# A nanobody against a DUF695 domain protein

The starting design is a nanobody (VHH) that meets a DUF695 domain-containing protein from Bacteroidota with all three CDR loops and part of its framework.

Target: MNSEALNFINTDILNEKDKVIISFNRFSGIDEIHELDMKLYENIPKVIGRYDGHEIAMDDSHGTLFAYGNNAEKLFKAMQPILNEFDFLNEASVYLYFNKEDETFSELEFIMNK

Starting design: EVQLVESGGGLVQPGGSLRLSCAASGFAGIYGAMSWVRQAPGKGLEWVATIAGFEGKTDYVDSVKGRFTISRDNAKKSLYLQMNSLRAEDTAVYYCAKQDTDNPGSEYRGQGTLVTVSS

Structure prediction before any mutation:
Amino acid sequence: MNSEALNFINTDILNEKDKVIISFNRFSGIDEIHELDMKLYENIPKVIGRYDGHEIAMDDSHGTLFAYGNNAEKLFKAMQPILNEFDFLNEASVYLYFNKEDETFSELEFIMNK
Amino acid sequence: EVQLVESGGGLVQPGGSLRLSCAASGFAGIYGAMSWVRQAPGKGLEWVATIAGFEGKTDYVDSVKGRFTISRDNAKKSLYLQMNSLRAEDTAVYYCAKQDTDNPGSEYRGQGTLVTVSS
């Protein structure tokens, strides 16, 4: 089963058209990820967006964080102080996804620097 | 490898009900938002409903509001669509969709399950 460039997941949920995806390839255990979950959940202003959880590969080799908002840049800036508290996110990949009016998108990808 | 498998489709009379399921595998965690989309014969894909991964927040296309309910069971890695008061125009192949974490501009979908609403 192959993925396709489709954008069904985040459109139209309360104007949450944009995504922030954080990919990391190291962590020392599930407890630190759960701590990160709760801090992101509690500390992103609702007017900017929301944290929507994590996914870990079955072999524990990498993981992903999901967040949605109305502007991916503002959402990432709100997340960034929290992300910087967690050493395992050093050099994590950041993906900003900007949904456009014509059902196309633009994106920005970079590495977190600490 | 991520897999999505839809089930629960079938033939039903107008006004009837069906419950669709989507079994997801190949990952761990809460795994973000998931959606149902559908494709009627000879038509393009139409978004039907989305449910958030963390807070359970939902949204629906206007044509199904009040009739369809999306839900999820994260422990079973399952997504559901309860469809009530079915109409002929709901006839379609229904797919579940999930974010592709290796290619964030893309989404996975399953092979689909056929729902036919006919007298």

Numbering is sequential along each chain, not an antibody scheme, and residues are the binder's unless marked as the target's. Structures and outcomes here are predictions, with no measurements behind them.

CDR1 pairs backbone to backbone with a strand at target His54 and Ile56, while CDR2 rests against a helix at target Tyr41. CDR3 follows the target's N-terminal segment, and framework residues Val37, Leu45 and Trp47 gather around target Phe8.

## Around target Asp52

The first mutant has serine in place of Ala33, a CDR1 residue that touches target Tyr68 and hydrogen-bonds through its backbone to target Asp52. Predicted affinity is higher, and this becomes the running best. Ser33 keeps the backbone bond and adds hydrogen bonds to target Arg50 and Asp52, so a small hydroxyl probably suits this charged spot.

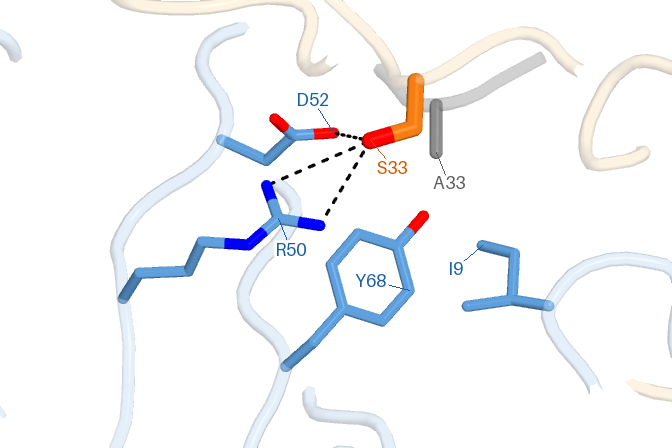
Serine (orange) in place of Ala33 (gray), with target Ile9, Arg50, Asp52 and Tyr68 in blue. Throughout, dashed lines are the polar contacts of just the one model drawn; a bond that most other predictions lack is treated as absent in the text.

Next come asparagine in place of Ser35, which grazes target Phe8, and glycine in place of Ala52, which grazes target Arg50 and Asp52. The pair ranks far lower. No reliable pose emerges, leaving the cause unclear.

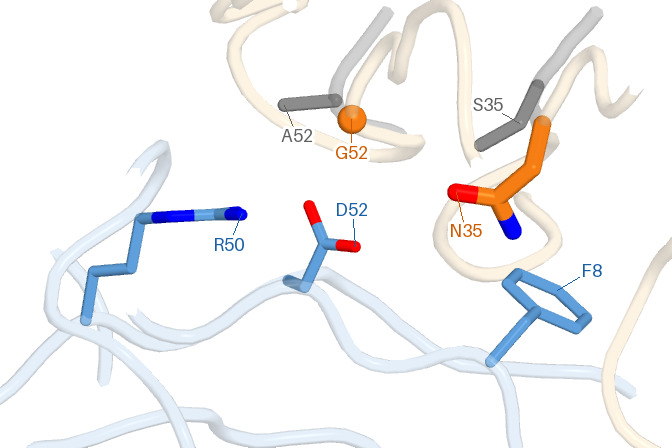
Asparagine in place of Ser35 and glycine in place of Ala52, near target Phe8, Arg50 and Asp52.

## CDR3 and the target's N-terminal segment

Aspartate in place of Glu107 shortens a residue that lies along target Leu6, Asn7 and Phe8 and bonds to the backbone of target Glu4 and Phe8. This is predicted to impair binding severely. The pose is uncertain, but the shorter side chain may bury its charge without reaching the same partners.

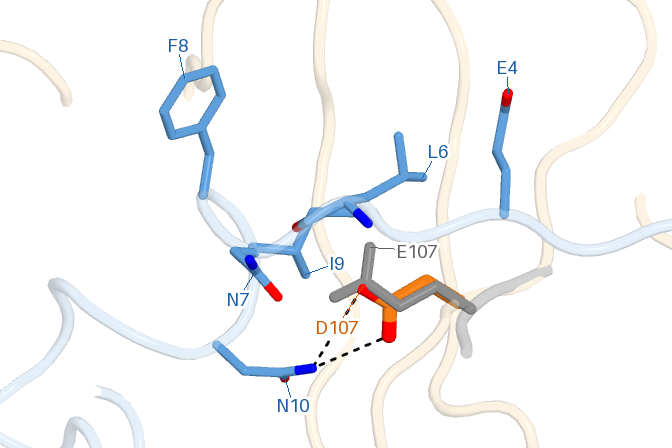
Aspartate in place of Glu107, beside target Leu6, Asn7 and Phe8.

Arginine in place of Gln99 accompanies aspartate in place of Gly105. The glutamine bonds to target Lys19 and touches target Ile21; the glycine brushes target Ala5, Leu6 and Tyr97. Predicted affinity is much lower, with no dependable pose. Repulsion between arginine and target Lys19 is one possible cause.

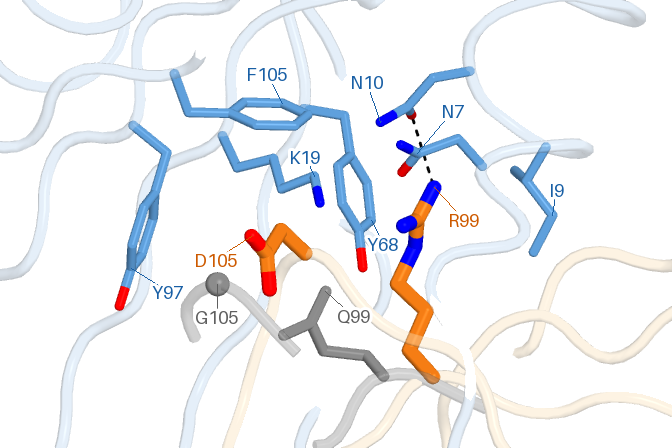
Arginine in place of Gln99 and aspartate in place of Gly105, near target Lys19, Tyr68 and Tyr97.

One mutant combines glycine in place of Ala28, proline in place of Phe54 and aspartate in place of Glu107. The old residues contact target Ile56, the helix around target Tyr41, and the N-terminal segment, respectively. It ranks far lower and cannot be placed reliably. Asp107, damaging alone, could suffice to explain this.

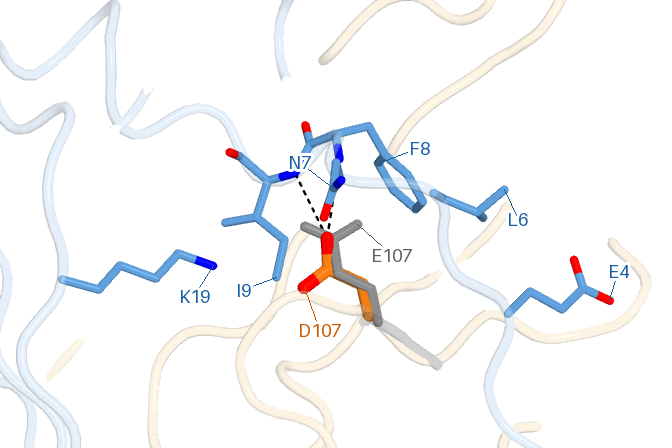
Aspartate in place of Glu107, with target Glu4, Phe8 and Lys19.

## CDR1 and CDR2 along the strand and helix

Isoleucine goes in place of Phe27, which rests on target Glu55, and histidine in place of Gly32, which hardly reaches target Asp52 and Phe66. Together they are predicted to improve binding, and both carry forward. Ile27 keeps its contact, while His32 lies against target Asp52, Gly53, Glu55 and Phe66 and bonds to that glutamate. Filling the space left by glycine is the likely benefit.

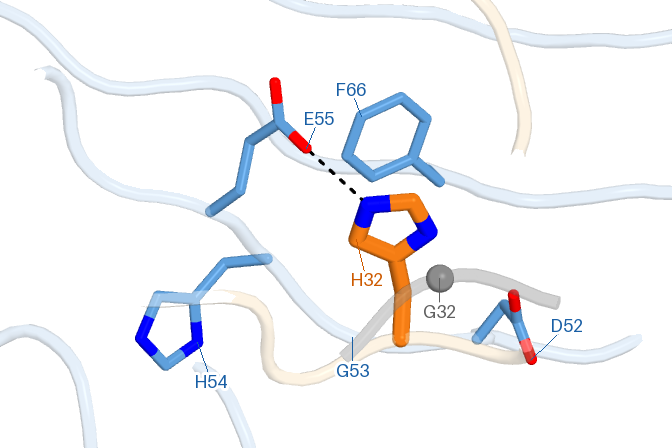
Histidine in place of Gly32, beside target Asp52, Glu55 and Phe66.

The next mutant has asparagine in place of Tyr31, leucine in place of Phe54 and asparagine in place of Lys98. Tyr31 pairs with target His54, Phe54 covers target Asp37, Met38 and Tyr41, and Lys98 forms a salt bridge with target Glu55. Predicted affinity is far lower, and no trustworthy pose remains. Losing two aromatic rings and a charge pair together probably costs too much.

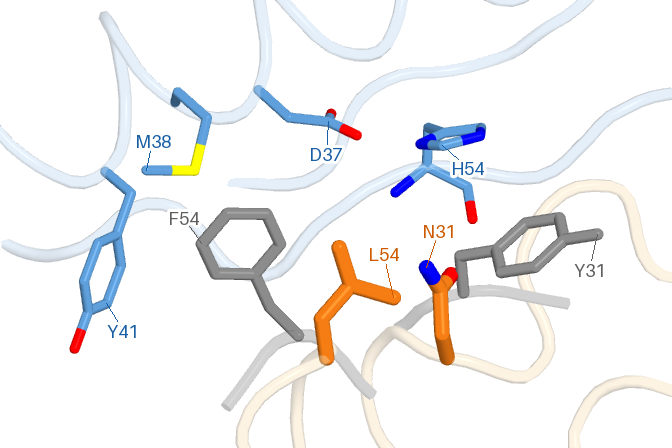
Leucine in place of Phe54 and asparagine in place of Tyr31, laid onto the earlier pose near target Tyr41 and His54.

Proline in place of Tyr31, the partner of target His54, comes with aspartate in place of binder Glu55, which bonds to target Tyr41. The mutant ranks lower. Asp55 keeps its contacts, but Pro31 loses both packing and backbone pairing with target His54. Proline lacks an amide hydrogen, which probably makes it a poor fit along this strand.

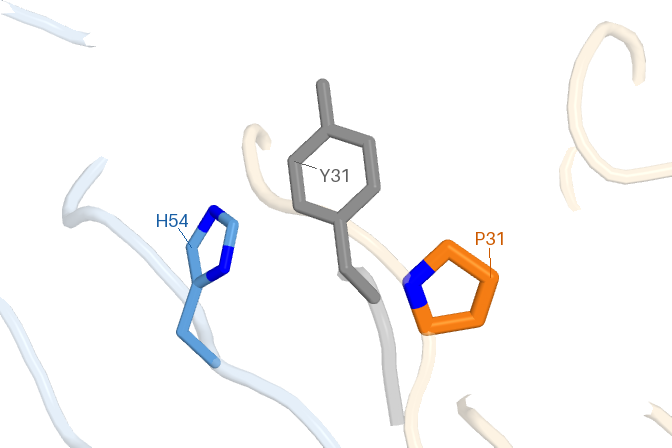
Proline in place of Tyr31, beside target His54.

## CDR3 and the interface rim

Glutamine in place of Thr101 is paired with leucine in place of Gly105. Thr101 bonds to target Glu55 and touches target Thr64; Gly105 skims target Lys19, Tyr97 and the N-terminal segment. The pair is predicted to impair binding. Gln101 bonds to target Thr64 instead, and Leu105 meets target Phe105, but Gln99 and Pro104 lose packing. The added bulk may displace the loop.

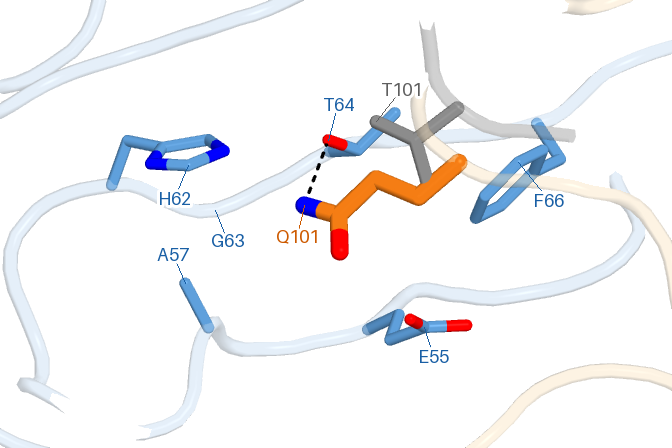
Glutamine in place of Thr101, among target Glu55, Thr64 and Phe66.

Serine in place of Ala52, glutamate in place of Asp59 and leucine in place of Tyr108 arrive together. Ala52 has no lasting contact, Asp59 grazes target Thr11, and Tyr108 touches target Ser3. Predicted affinity is higher, and all three join the running best. Glu59 bonds to target Thr11, plausibly through its longer reach, Leu108 meets target Asn2, and Ser52 stays unengaged. The credit cannot be divided.

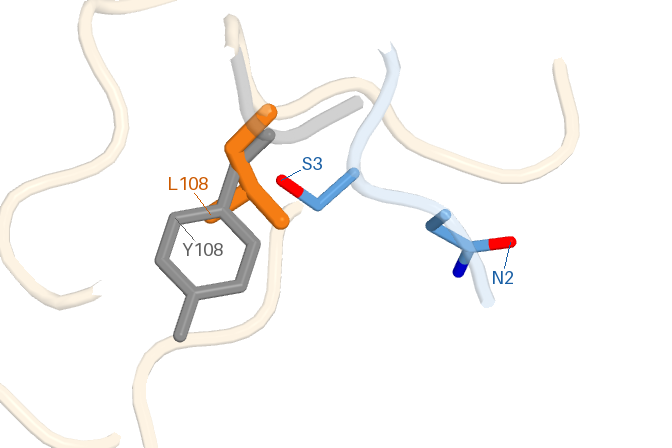
Leucine in place of Tyr108, beside target Asn2 and Ser3.

Aspartate in place of Asn103 adds charge to a residue that only brushes target Ser3. The ranking is essentially unchanged, and the substitution is not kept. Asp103 remains just as peripheral, which may be why it matters little.

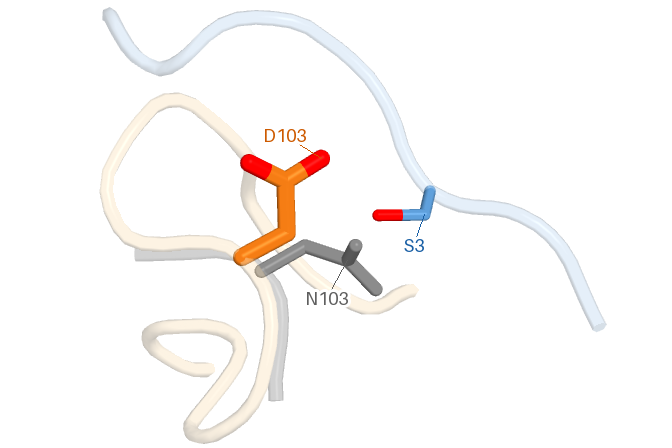
Aspartate in place of Asn103, near target Ser3.

Another mutant carries leucine in place of Ala28, aspartate in place of Gly105 and aspartate in place of Glu107. Ala28 touches target Ile56 and Met58, Gly105 skims target Lys19, and Glu107 bonds to the backbone of target Asn7, Phe8 and Ile9. It ranks much lower. The pose shifts, with Leu28 holding its contacts but neither aspartate steadily engaging the target, which points to CDR3 as the cause.

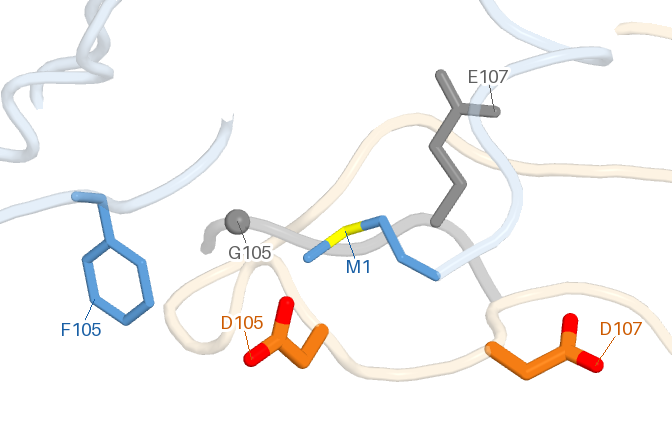
Aspartates in place of Glu107 and Gly105, with the old binder laid onto the new pose near target Met1 and Phe105.

## The CDR1 and CDR3 contact surfaces

Phenylalanine in place of Gly29, tyrosine in place of His32 and tryptophan in place of Gly105 come next. Gly29 pairs with target Ile56, His32 contacts the same strand and target Phe66, and Gly105 grazes target Tyr97. Predicted affinity is far lower. Without a reliable pose, crowding by the large rings is only a guess.

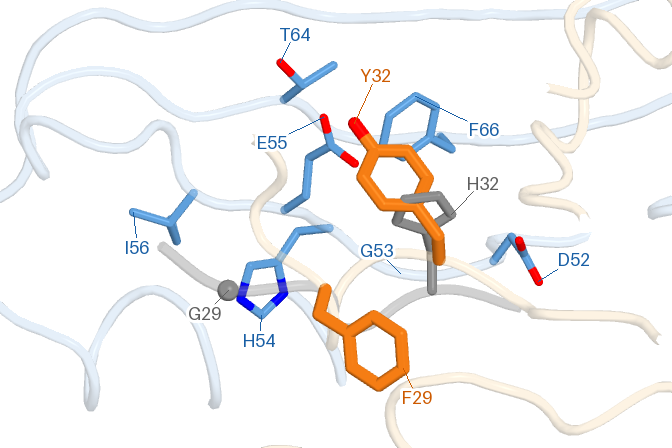
Tyrosine in place of His32 and phenylalanine in place of Gly29, laid onto the earlier pose near target Glu55, Ile56 and Phe66.

Leucine in place of Ala97 enlarges a residue that scarcely reaches target Ile9. Predicted affinity stays about level, so alanine remains. Leu97 contacts target Leu6 and Phe8, and the contacts do not explain why this brings no gain.

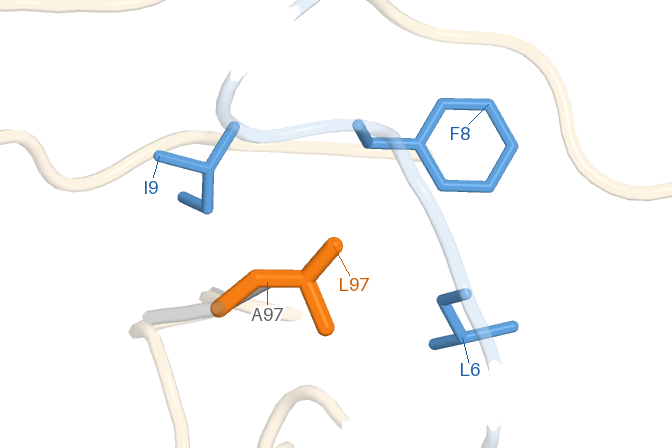
Leucine in place of Ala97, near target Leu6, Phe8 and Ile9.

Tyrosine in place of Ile27 accompanies valine in place of His32. Both old residues touch target Glu55, and the histidine also bonds to it. This mutant ranks higher and becomes the running best. Tyr27 keeps the contact, while Val32 fits against target Gly53, His54, Glu55 and Phe66 without histidine's hydrogen bonds. Compact packing may matter more here than those bonds, though Tyr27 could contribute.

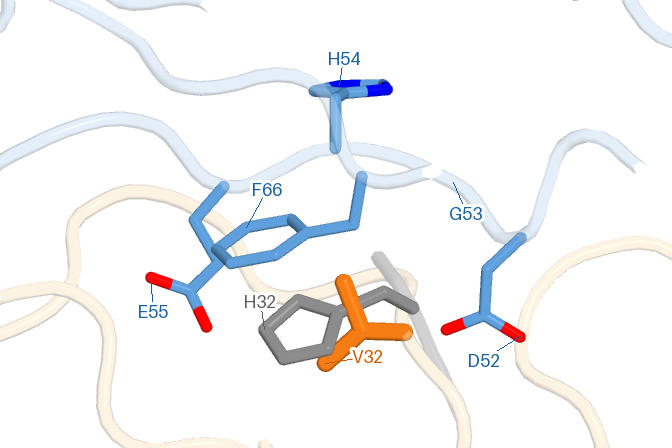
Valine in place of His32, beside target Gly53, His54, Glu55 and Phe66.

Isoleucine in place of Ala28 comes with leucine in place of Glu107 and tyrosine in place of Leu108. Ala28 touches target Ile56 and Met58, Glu107 bonds to target Phe8 and Ile9, and Leu108 meets target Met1 and Ser3. The mutant ranks about the same and is not kept. Ile28 retains its contacts, Tyr108 disengages, and Leu107 rests against target Phe8 and Ile9. Packing may replace the glutamate's bonds, or new contacts near CDR1 may compensate.

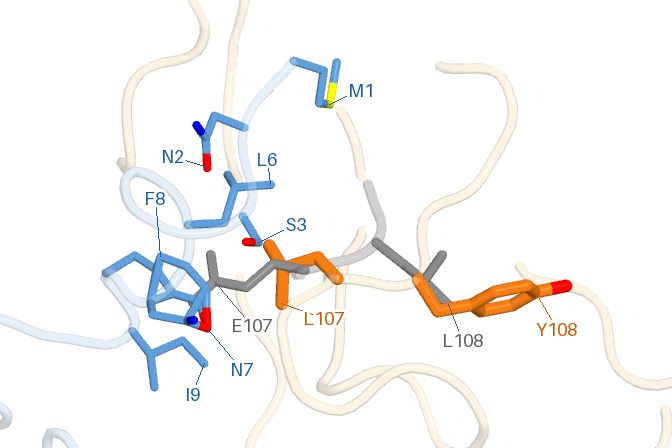
Leucine in place of Glu107 and tyrosine in place of Leu108, near target Met1, Ser3, Phe8 and Ile9.

Asparagine in place of Ala28 and aspartate in place of Glu107 revisit the contacts around target Ile56 and Phe8. They are predicted to impair binding. Asn28 keeps its backbone bond but loses its packing, and Gly29 and Tyr31 lose their strand pairing. Asp107 bonds to target Asn7 and Phe8 but no longer reaches target Ile9. Both sites probably contribute.

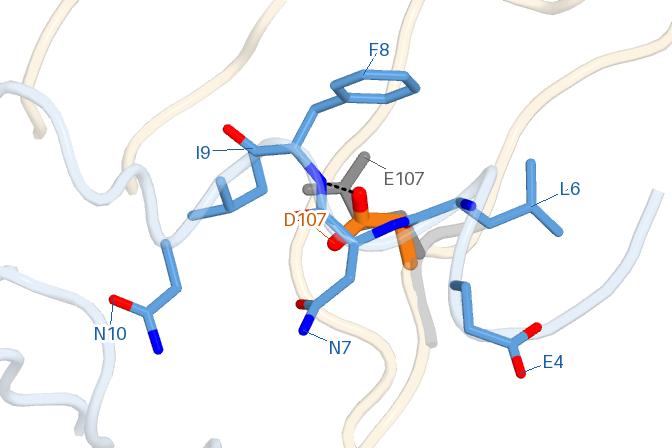
Aspartate in place of Glu107, beside target Asn7, Phe8 and Ile9.

Phenylalanine in place of Tyr27 and glycine in place of Val32 restore two starting residues. Both outgoing side chains touch target Glu55, and valine also covers target Gly53, His54 and Phe66. Predicted affinity is lower. Phe27 holds its contact while Gly32 hardly meets the target, suggesting that the emptied space is responsible.

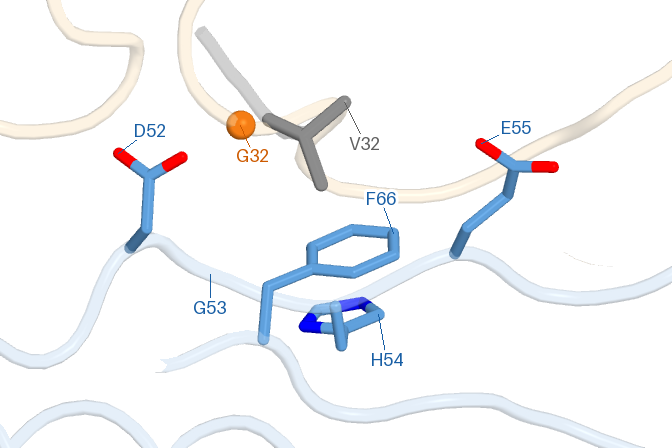
Glycine in place of Val32, near target Gly53, His54, Glu55 and Phe66.

## The whole interface

The overall best design carries Tyr27, Val32, Ser33, Ser52, Glu59 and Leu108. It ranks far higher than the start, and its interface is predicted with confidence.

Final design: EVQLVESGGGLVQPGGSLRLSCAASGYAGIYVSMSWVRQAPGKGLEWVATISGFEGKTEYVDSVKGRFTISRDNAKKSLYLQMNSLRAEDTAVYYCAKQDTDNPGSELRGQGTLVTVSS

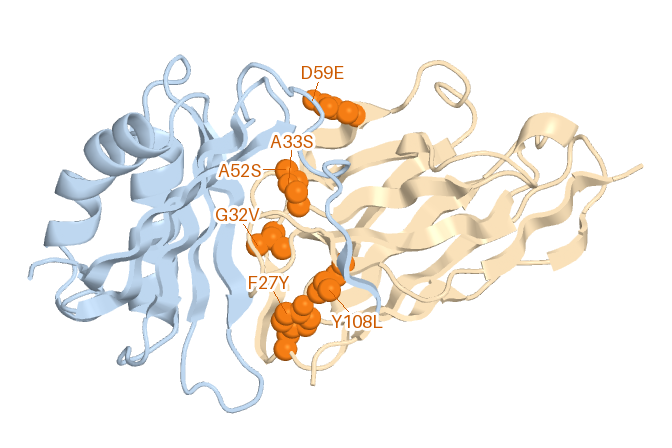
The final complex, with the target pale blue, the binder pale orange and side chains that differ from the start as orange spheres.

The predictions favor a CDR1 whose backbone at positions 28, 29 and 31 pairs with target His54 and Ile56. They favor a small hydroxyl at 33 for target Asp52 and a compact side chain at 32 against target Phe66, although 32 only ever changes together with 27. The best design also keeps aromatic Phe54 on the helix, Lys98 and Thr101 at target Glu55, neutral Gln99 at target Lys19, Glu59 at target Thr11, and a hydrophobic framework around target Phe8. Position 107 appears to need a side chain that packs against target Phe8, either glutamate or, in one combination, leucine.

The clearest substitution to avoid is aspartate at 107. On the weaker evidence of combined substitutions, the predictions also disfavor proline at 31, large rings at 29 and 32, loss of the ring at 54, and replacement of Gly105.